# A minibinder at the strand edges of CsrA

The target is the translational regulator CsrA from Planctomycetota: MLVLSRKVGERIWIGDDISVTVVRITGGGVRLGIEAPHELPVVREELKKRLEELNPDAEIDSSVADQQGS

The starting design is a 92-residue minibinder: HRYIEFGDPLKKYKGSPYALGALIFMRKGRPPLYALILFERKNGRFSETPTIFIVRSDELEETARFLRRNYGLEAYYDKKYNLIEVNIKPLQ

The two are predicted to dock like this:
């Protein structure tokens, strides 16, 4: 387990090809910027759980991940 | 760039000094990798310096214990979904 503290705009690298950036923090929510291979799905935990409850055999692809935070 | 928002998933933490967001990196042919983002609430607002946990799938139970011990979150490993579930109880 890696534990880090980051300010808005600071980037975290995970291996060679994944990064997470805290882009914005407001009283109503948080926006994260994600850099990852296009084929690598990145999902919020609650979405993964919901999809598995509805369609346990469904594959999650990057297009589903990209639709989580607009 | 891709963007992920934590608005509605954080609503269950209303009134709590902490909120936890979680991202899952669904790596092909490998166990998922988790980024847990811990937000501290001060004066009704999230701090601008969240704590971030990068967690392997085999570390989820250990991480849940850490969150309970160090932050008082009711965080528990859910083997069925391979994730950390956080229960929020009203103050008594």
């Amino acid at each position: 387990m890696l534990v880090l503290s980051r300010k808005v705009g600071e980037r975290i690298w995970i291996g060679d090809d994944i990064s997470v950036t805290v882009v914005r923090i407001t009283g109503g929510g948080v926006r994260l910027g994600i850099e990852a291979p296009h084929e690598l799905p990145v999902v919020r935990e609650e979405l993964k759980k919901r999809l598995e409850e509805l369609n346990p055999d469904a594959e999650i692809d990057s297009s589903v991940a990209d639709q989580q935070g607009s | 760039h891709r963007y992920i928002e934590f608005g509605d998933p954080l609503k269950k933490y209303k009134g709590s000094p902490y909120a936890l967001g979680a991202l899952i990196f669904m790596r092909k042919g490998r166990p998922p990798l988790y980024a847990l983002i811990l937000f501290e609430r001060k004066n009704g607002r999230f701090s601008e310096t969240p704590t971030i946990f990068i967690v392997r799938s085999d570390e989820l139970e250990e991480t849940a214990r850490f969150l309970r011990r160090n932050y008082g979150l009711e965080a528990y490993y859910d083997k069925k979904y391979n994730l950390i579930e956080v229960n929020i109880k009203p103050l008594q």

The site spans the target's strands and adjoining helices. Binder strands 1, 2 and 4 pair with the target's backbone, laying side chains against a largely hydrophobic surface bordered by charges. Nothing here is measured: structures and binding effects alike come from a model.

Each candidate is compared with the working design, the best so far. Mutations are always in the binder, and target residues are identified as such.

## The front strands and the helix

Does Y3->L + F25->L + R27->Q improve recognition of the target?

Result: No, predicted recognition is far worse. Y3 originally rests on target V23, R31 and G33, while strand 2's F25 sits among target I14, I18, V20, L40 and V42. Loop residue R27 only grazes target L40. Leucines may underfill the aromatic sites, but the candidate yields no reliable structure to check.

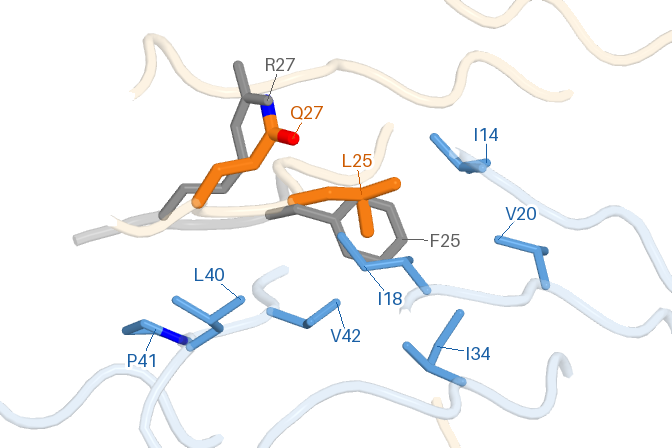
F25->L + R27->Q near target I14, I18, V20 and L40, with old side chains gray, new ones orange and target residues blue. These views use one predicted model apiece and draw its polar contacts as dashes; the text goes by what most predictions agree on, which may be fewer bonds.

Does P9->I + E59->N compromise binding?

Result: Yes, the model says it does. P9, on strand 1, lies against target R44 and E46, and helical E59 hydrogen-bonds to the backbone of target M1. The new pose is too uncertain to show what survives.

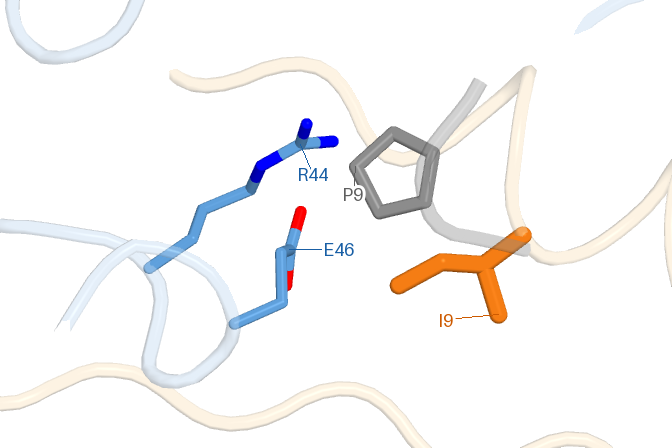
P9->I beside target R44 and E46.

Is the E59->M variant a stronger binder?

Result: No, it is predicted to bind about as well, so E59 stays. Methionine gives up the contact with target M1, which binder V55 now touches. That hydrogen bond seems dispensable.

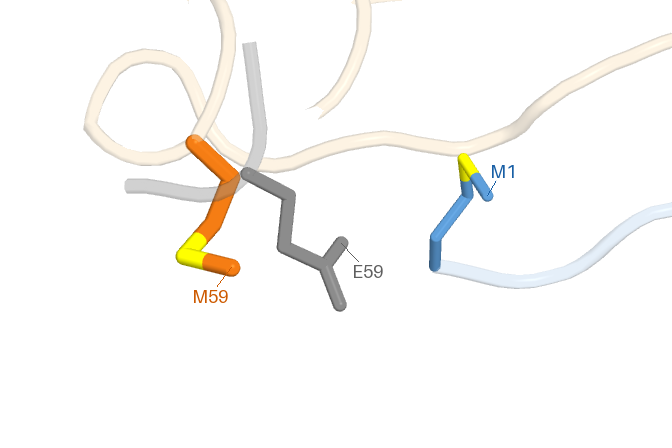
E59->M beside target M1.

Would you keep the F6->Q variant or drop it?

Result: Drop it; predicted binding suffers. Glutamine preserves strand 1's backbone bond to target V30 but loses the ring's packing against target L32 and R44. Backbone pairing apparently needs nonpolar bulk alongside it.

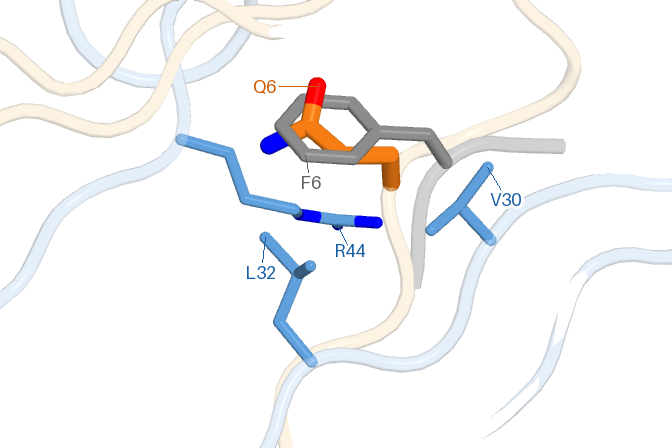
F6->Q with target V30, L32 and R44.

## Strands 1 to 4 and their loops

Does D8->E + P50->V cost us anything in binding?

Result: No, it gains predicted binding and becomes the working design. On strand 1, D8 has no lasting contact, and E8 just reaches target S70. On strand 4, valine keeps the backbone bond to target R6 and leans on that residue instead of target I25. Valine suits strands better than proline, though this pair cannot apportion credit.

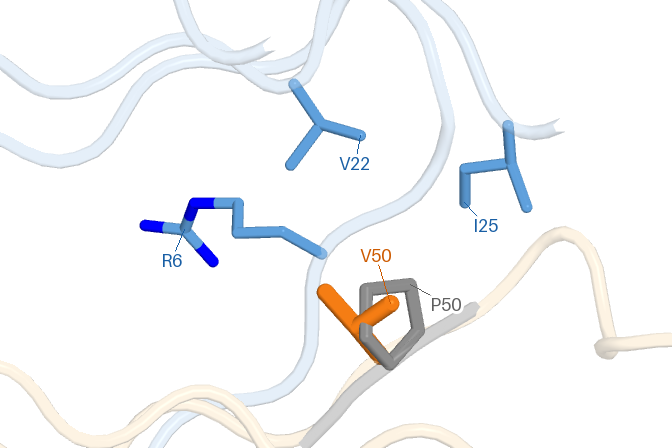
P50->V with target R6, V22 and I25.

Is P9->I + A35->L + V50->P likely to make the binder stickier?

Result: No, it is expected to be less sticky. I9 loses proline's contacts with target R44 and E46, and P50 returns to target I25. L35, on strand 3, newly reaches target V20, but an added contact does not guarantee a net gain.

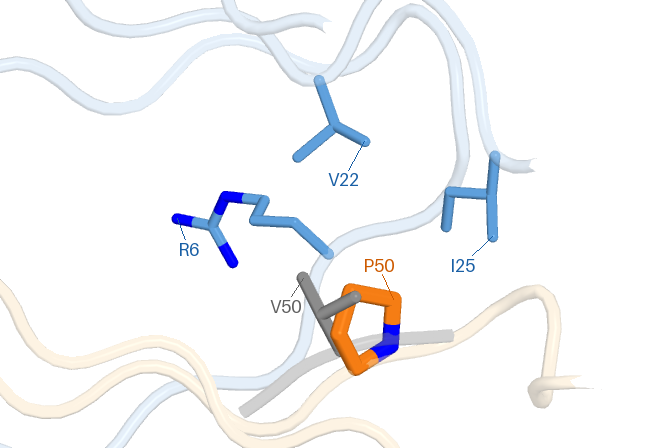
V50->P with target R6, V22 and I25.

Does G7->D + G21->A + S47->D improve recognition?

Result: Yes, predicted recognition improves, and all three carry forward. Where G7 only skims the target, D7 forms a salt bridge with target R31. A21 now brushes target V30, and D47, like the serine before it, brushes target I25.

Strand 1 also slides, with binder R2 pairing with target A36 instead of I34. The salt bridge plausibly helps, but no mutation here is tested alone.

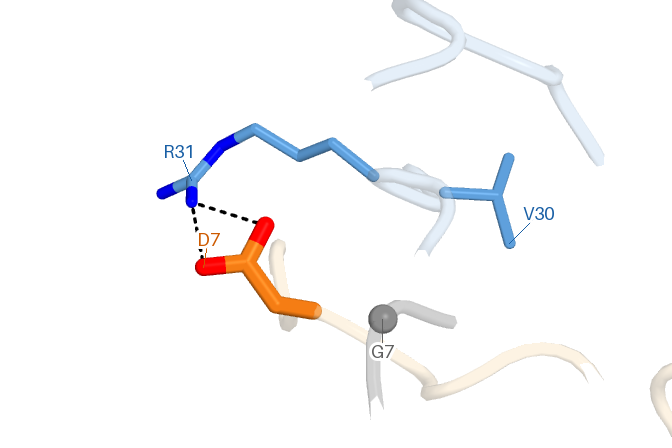
G7->D near target V30 and R31, with the old binder laid onto the new pose.

Does L10->A + K12->N + V50->P compromise binding?

Result: Yes, predicted binding weakens. In the loop, A10 keeps its backbone bond to target G28 but loses leucine's packing on target G29 and V30. N12 loses lysine's faint contacts, while P50 adds one with target V22. The smaller residue 10 is one suspect.

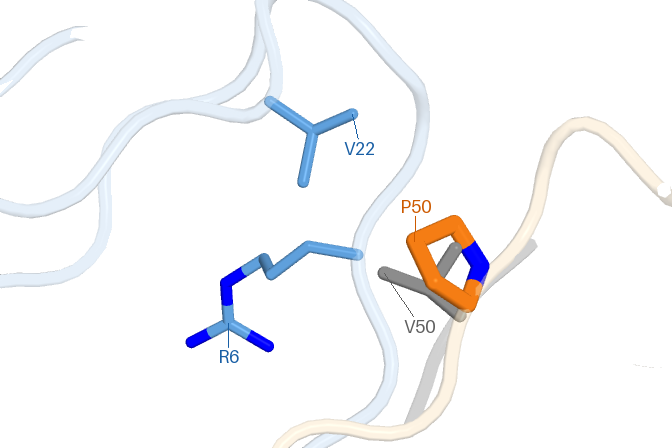
V50->P with target R6 and V22.

Is the F39->Y variant a stronger binder?

Result: No, it is modelled as weaker. Either ring on strand 3 lies against target I25 and V30, so the contacts do not explain the drop. Perhaps the hydroxyl is poorly accommodated in these greasy surroundings.

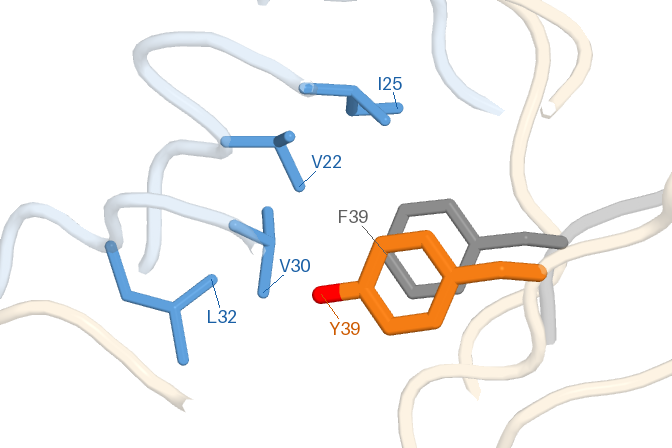
F39->Y among target V22, I25, V30 and L32.

Would you keep the E5->R + V50->K variant or drop it?

Result: Drop it; predicted binding suffers badly. Strand 1's E5 forms a salt bridge with target R31, whereas R5 puts two positive charges together. K50 retains the backbone bond to target R6 and touches target I25. Repulsion is a likely cause, although the lysine may share the blame.

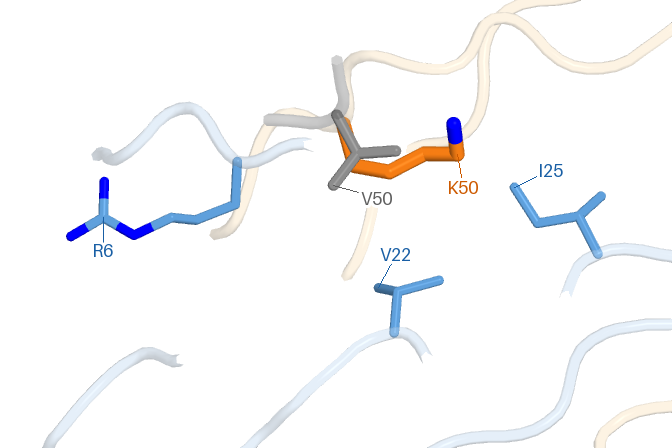
V50->K with target R6, V22 and I25.

Does A22->I cost us anything in binding?

Result: No cost; predicted binding holds, and A22 stays. Alanine on strand 2 scarcely meets target R44 and E45, while isoleucine packs against target E45 and bonds to its backbone. Meanwhile binder R2 slips back to target I34, possibly offsetting that gain.

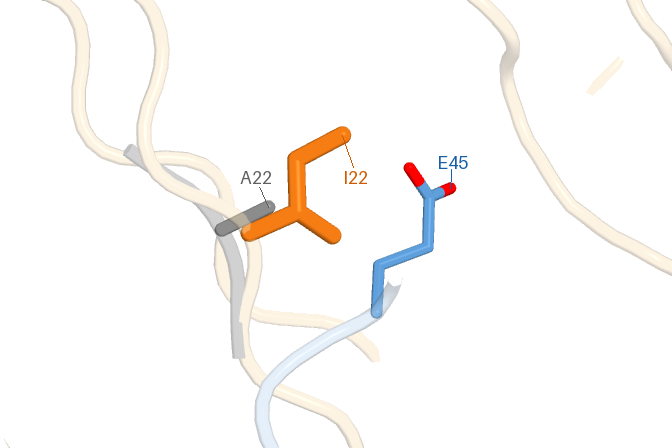
A22->I beside target E45.

## The paired strands and the terminal loop

Is I4->L + F6->W + I52->L likely to make the binder stickier?

Result: No, predicted stickiness is about unchanged, and the working design stands. L4 keeps its backbone bond to target I34 but packs only against target D66. W6 trades packing on target L32 for V42 and G69. On strand 4, L52 exchanges target R6 for L4 while keeping target I12. These sites seem to accept other bulky hydrophobes, at least together.

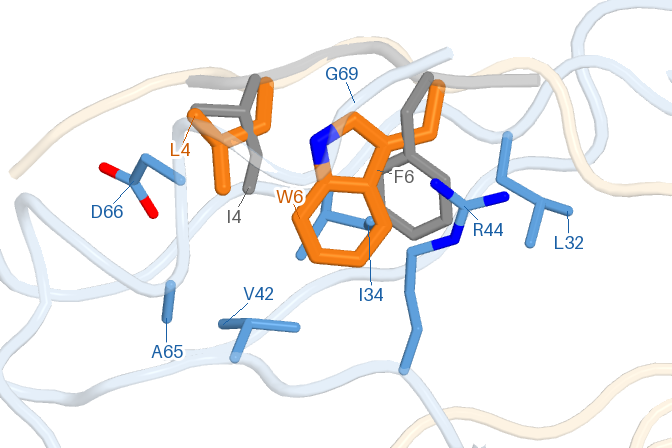
I4->L + F6->W with target L32, I34, V42, R44 and D66.

Does I4->A improve recognition?

Result: No, computed recognition worsens. Alanine loses the packing against target I34 and D66, and its backbone partner reverts from target I34 to L32. A larger side chain probably helps anchor strand 1.

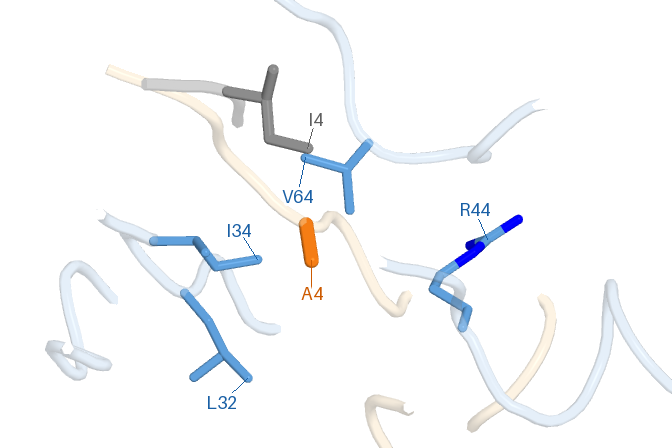
I4->A near target L32, I34 and R44, with the old binder laid onto the new pose.

Does I88->P compromise binding?

Result: No, it is a predicted improvement and joins the working design. Neither residue makes lasting contact with the target from this loop. Elsewhere, binder E8, L23 and F25 gain packing on target V30, V20 and I34, respectively. Proline may stiffen the binder, but any such effect is indirect.

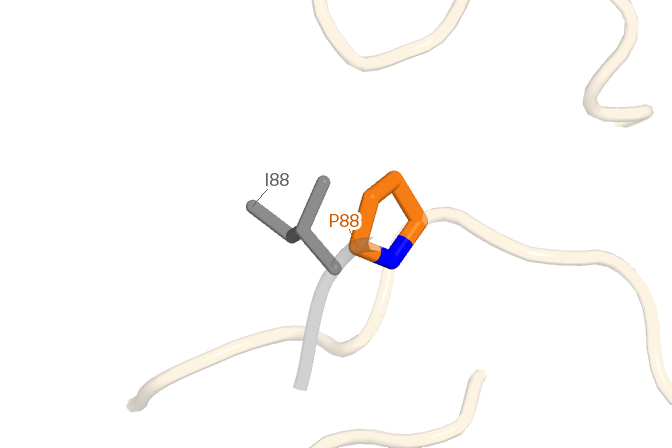
I88->P, with no target residue close enough to be drawn.

Is the L10->S + F25->W variant a stronger binder?

Result: No, it is predicted to be much weaker. S10 hydrogen-bonds to target G28 but abandons target G29 and V30. W25 stays in the hydrophobic pocket, touching target V20 instead of I34. Lost loop packing, crowding by tryptophan, or both could be responsible.

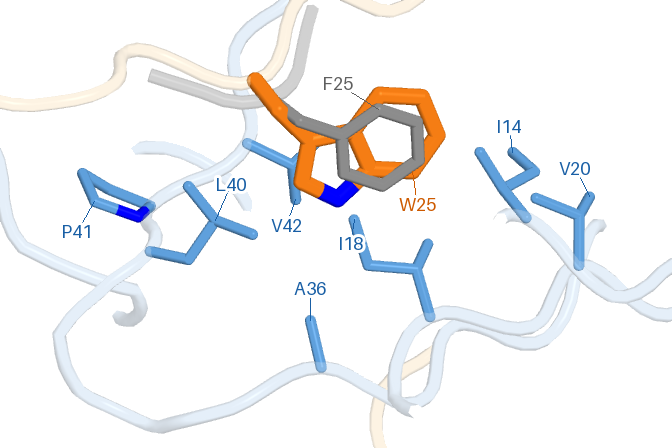
F25->W among target I14, I18, V20, L40 and V42.

Would you keep the V50->P variant or drop it?

Result: Drop it; modelled binding suffers. Proline keeps the backbone bond to target R6, so local contacts explain little, though distant binder R2 loses its bond to target A36 and its salt bridge with target D66. This lone reversal supports valine's contribution to the earlier paired gain.

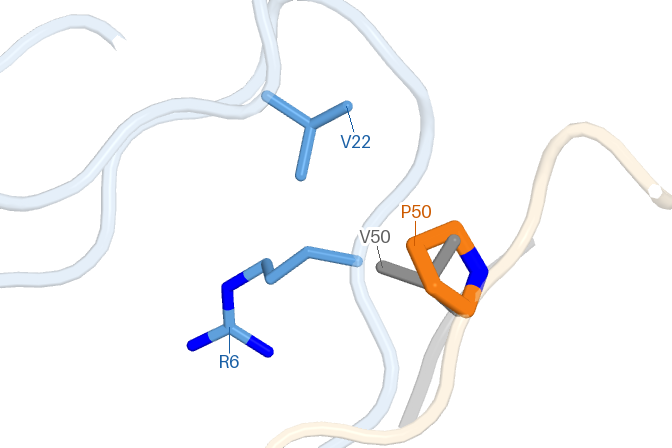
V50->P with target R6 and V22.

Does L10->M cost us anything in binding?

Result: Yes, some predicted binding is lost. Methionine still covers target G29 and V30, but the backbone bond to target G28 disappears. Leucine's branched shape may let the loop pack and hydrogen-bond at once.

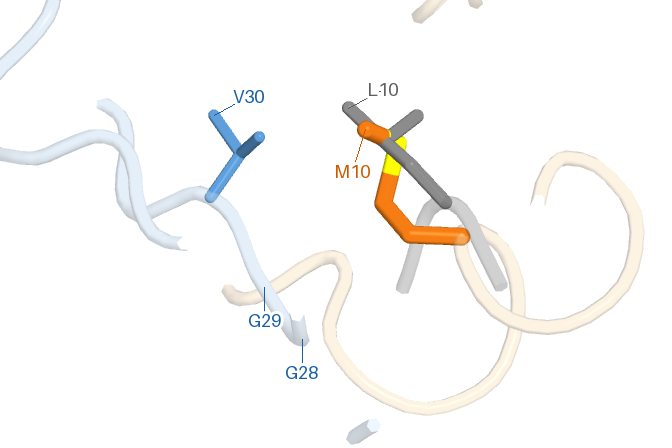
L10->M with target G28, G29 and V30.

## The whole interface

The best design carries G7->D + D8->E + G21->A + S47->D + P50->V + I88->P. Its predicted binding is far better than the start's, and its interface is modelled with confidence.

Its sequence is: HRYIEFDEPLKKYKGSPYALAALIFMRKGRPPLYALILFERKNGRFDETVTIFIVRSDELEETARFLRRNYGLEAYYDKKYNLIEVNPKPLQ

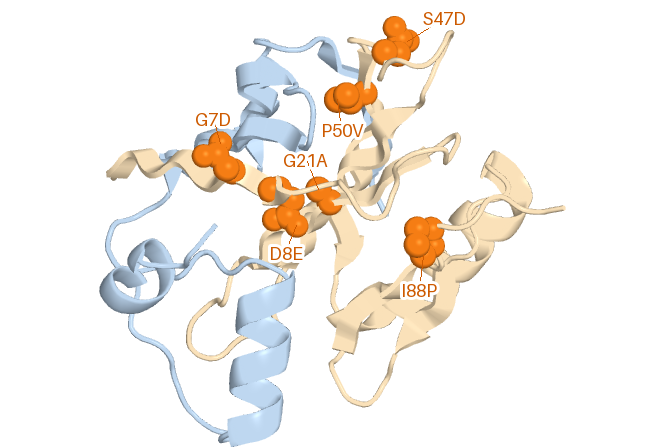
The final complex, with target pale blue, binder pale orange and side chains that differ from the start as orange spheres.

What does CsrA want from a binder? The predictions favor backbone pairing along three stretches: binder strand 1 with target V30 to A36, binder I24 and M26 with target V43 and P41, and binder strand 4 with target L2 to R6.

They favor bulky hydrophobes at binder positions 4 and 6, leucine at 10, phenylalanine at 39 and valine at 50, with proline at 88 away from the interface. Binder F25 in its hydrophobic pocket, and acidic E5 and D7 facing target R31, also look worth keeping, though these positions change only alongside others.

The predictions argue against shrinking position 4, making 6 polar, adding a hydroxyl at 39, restoring proline at 50 and, more tentatively, pointing a positive charge at target R31.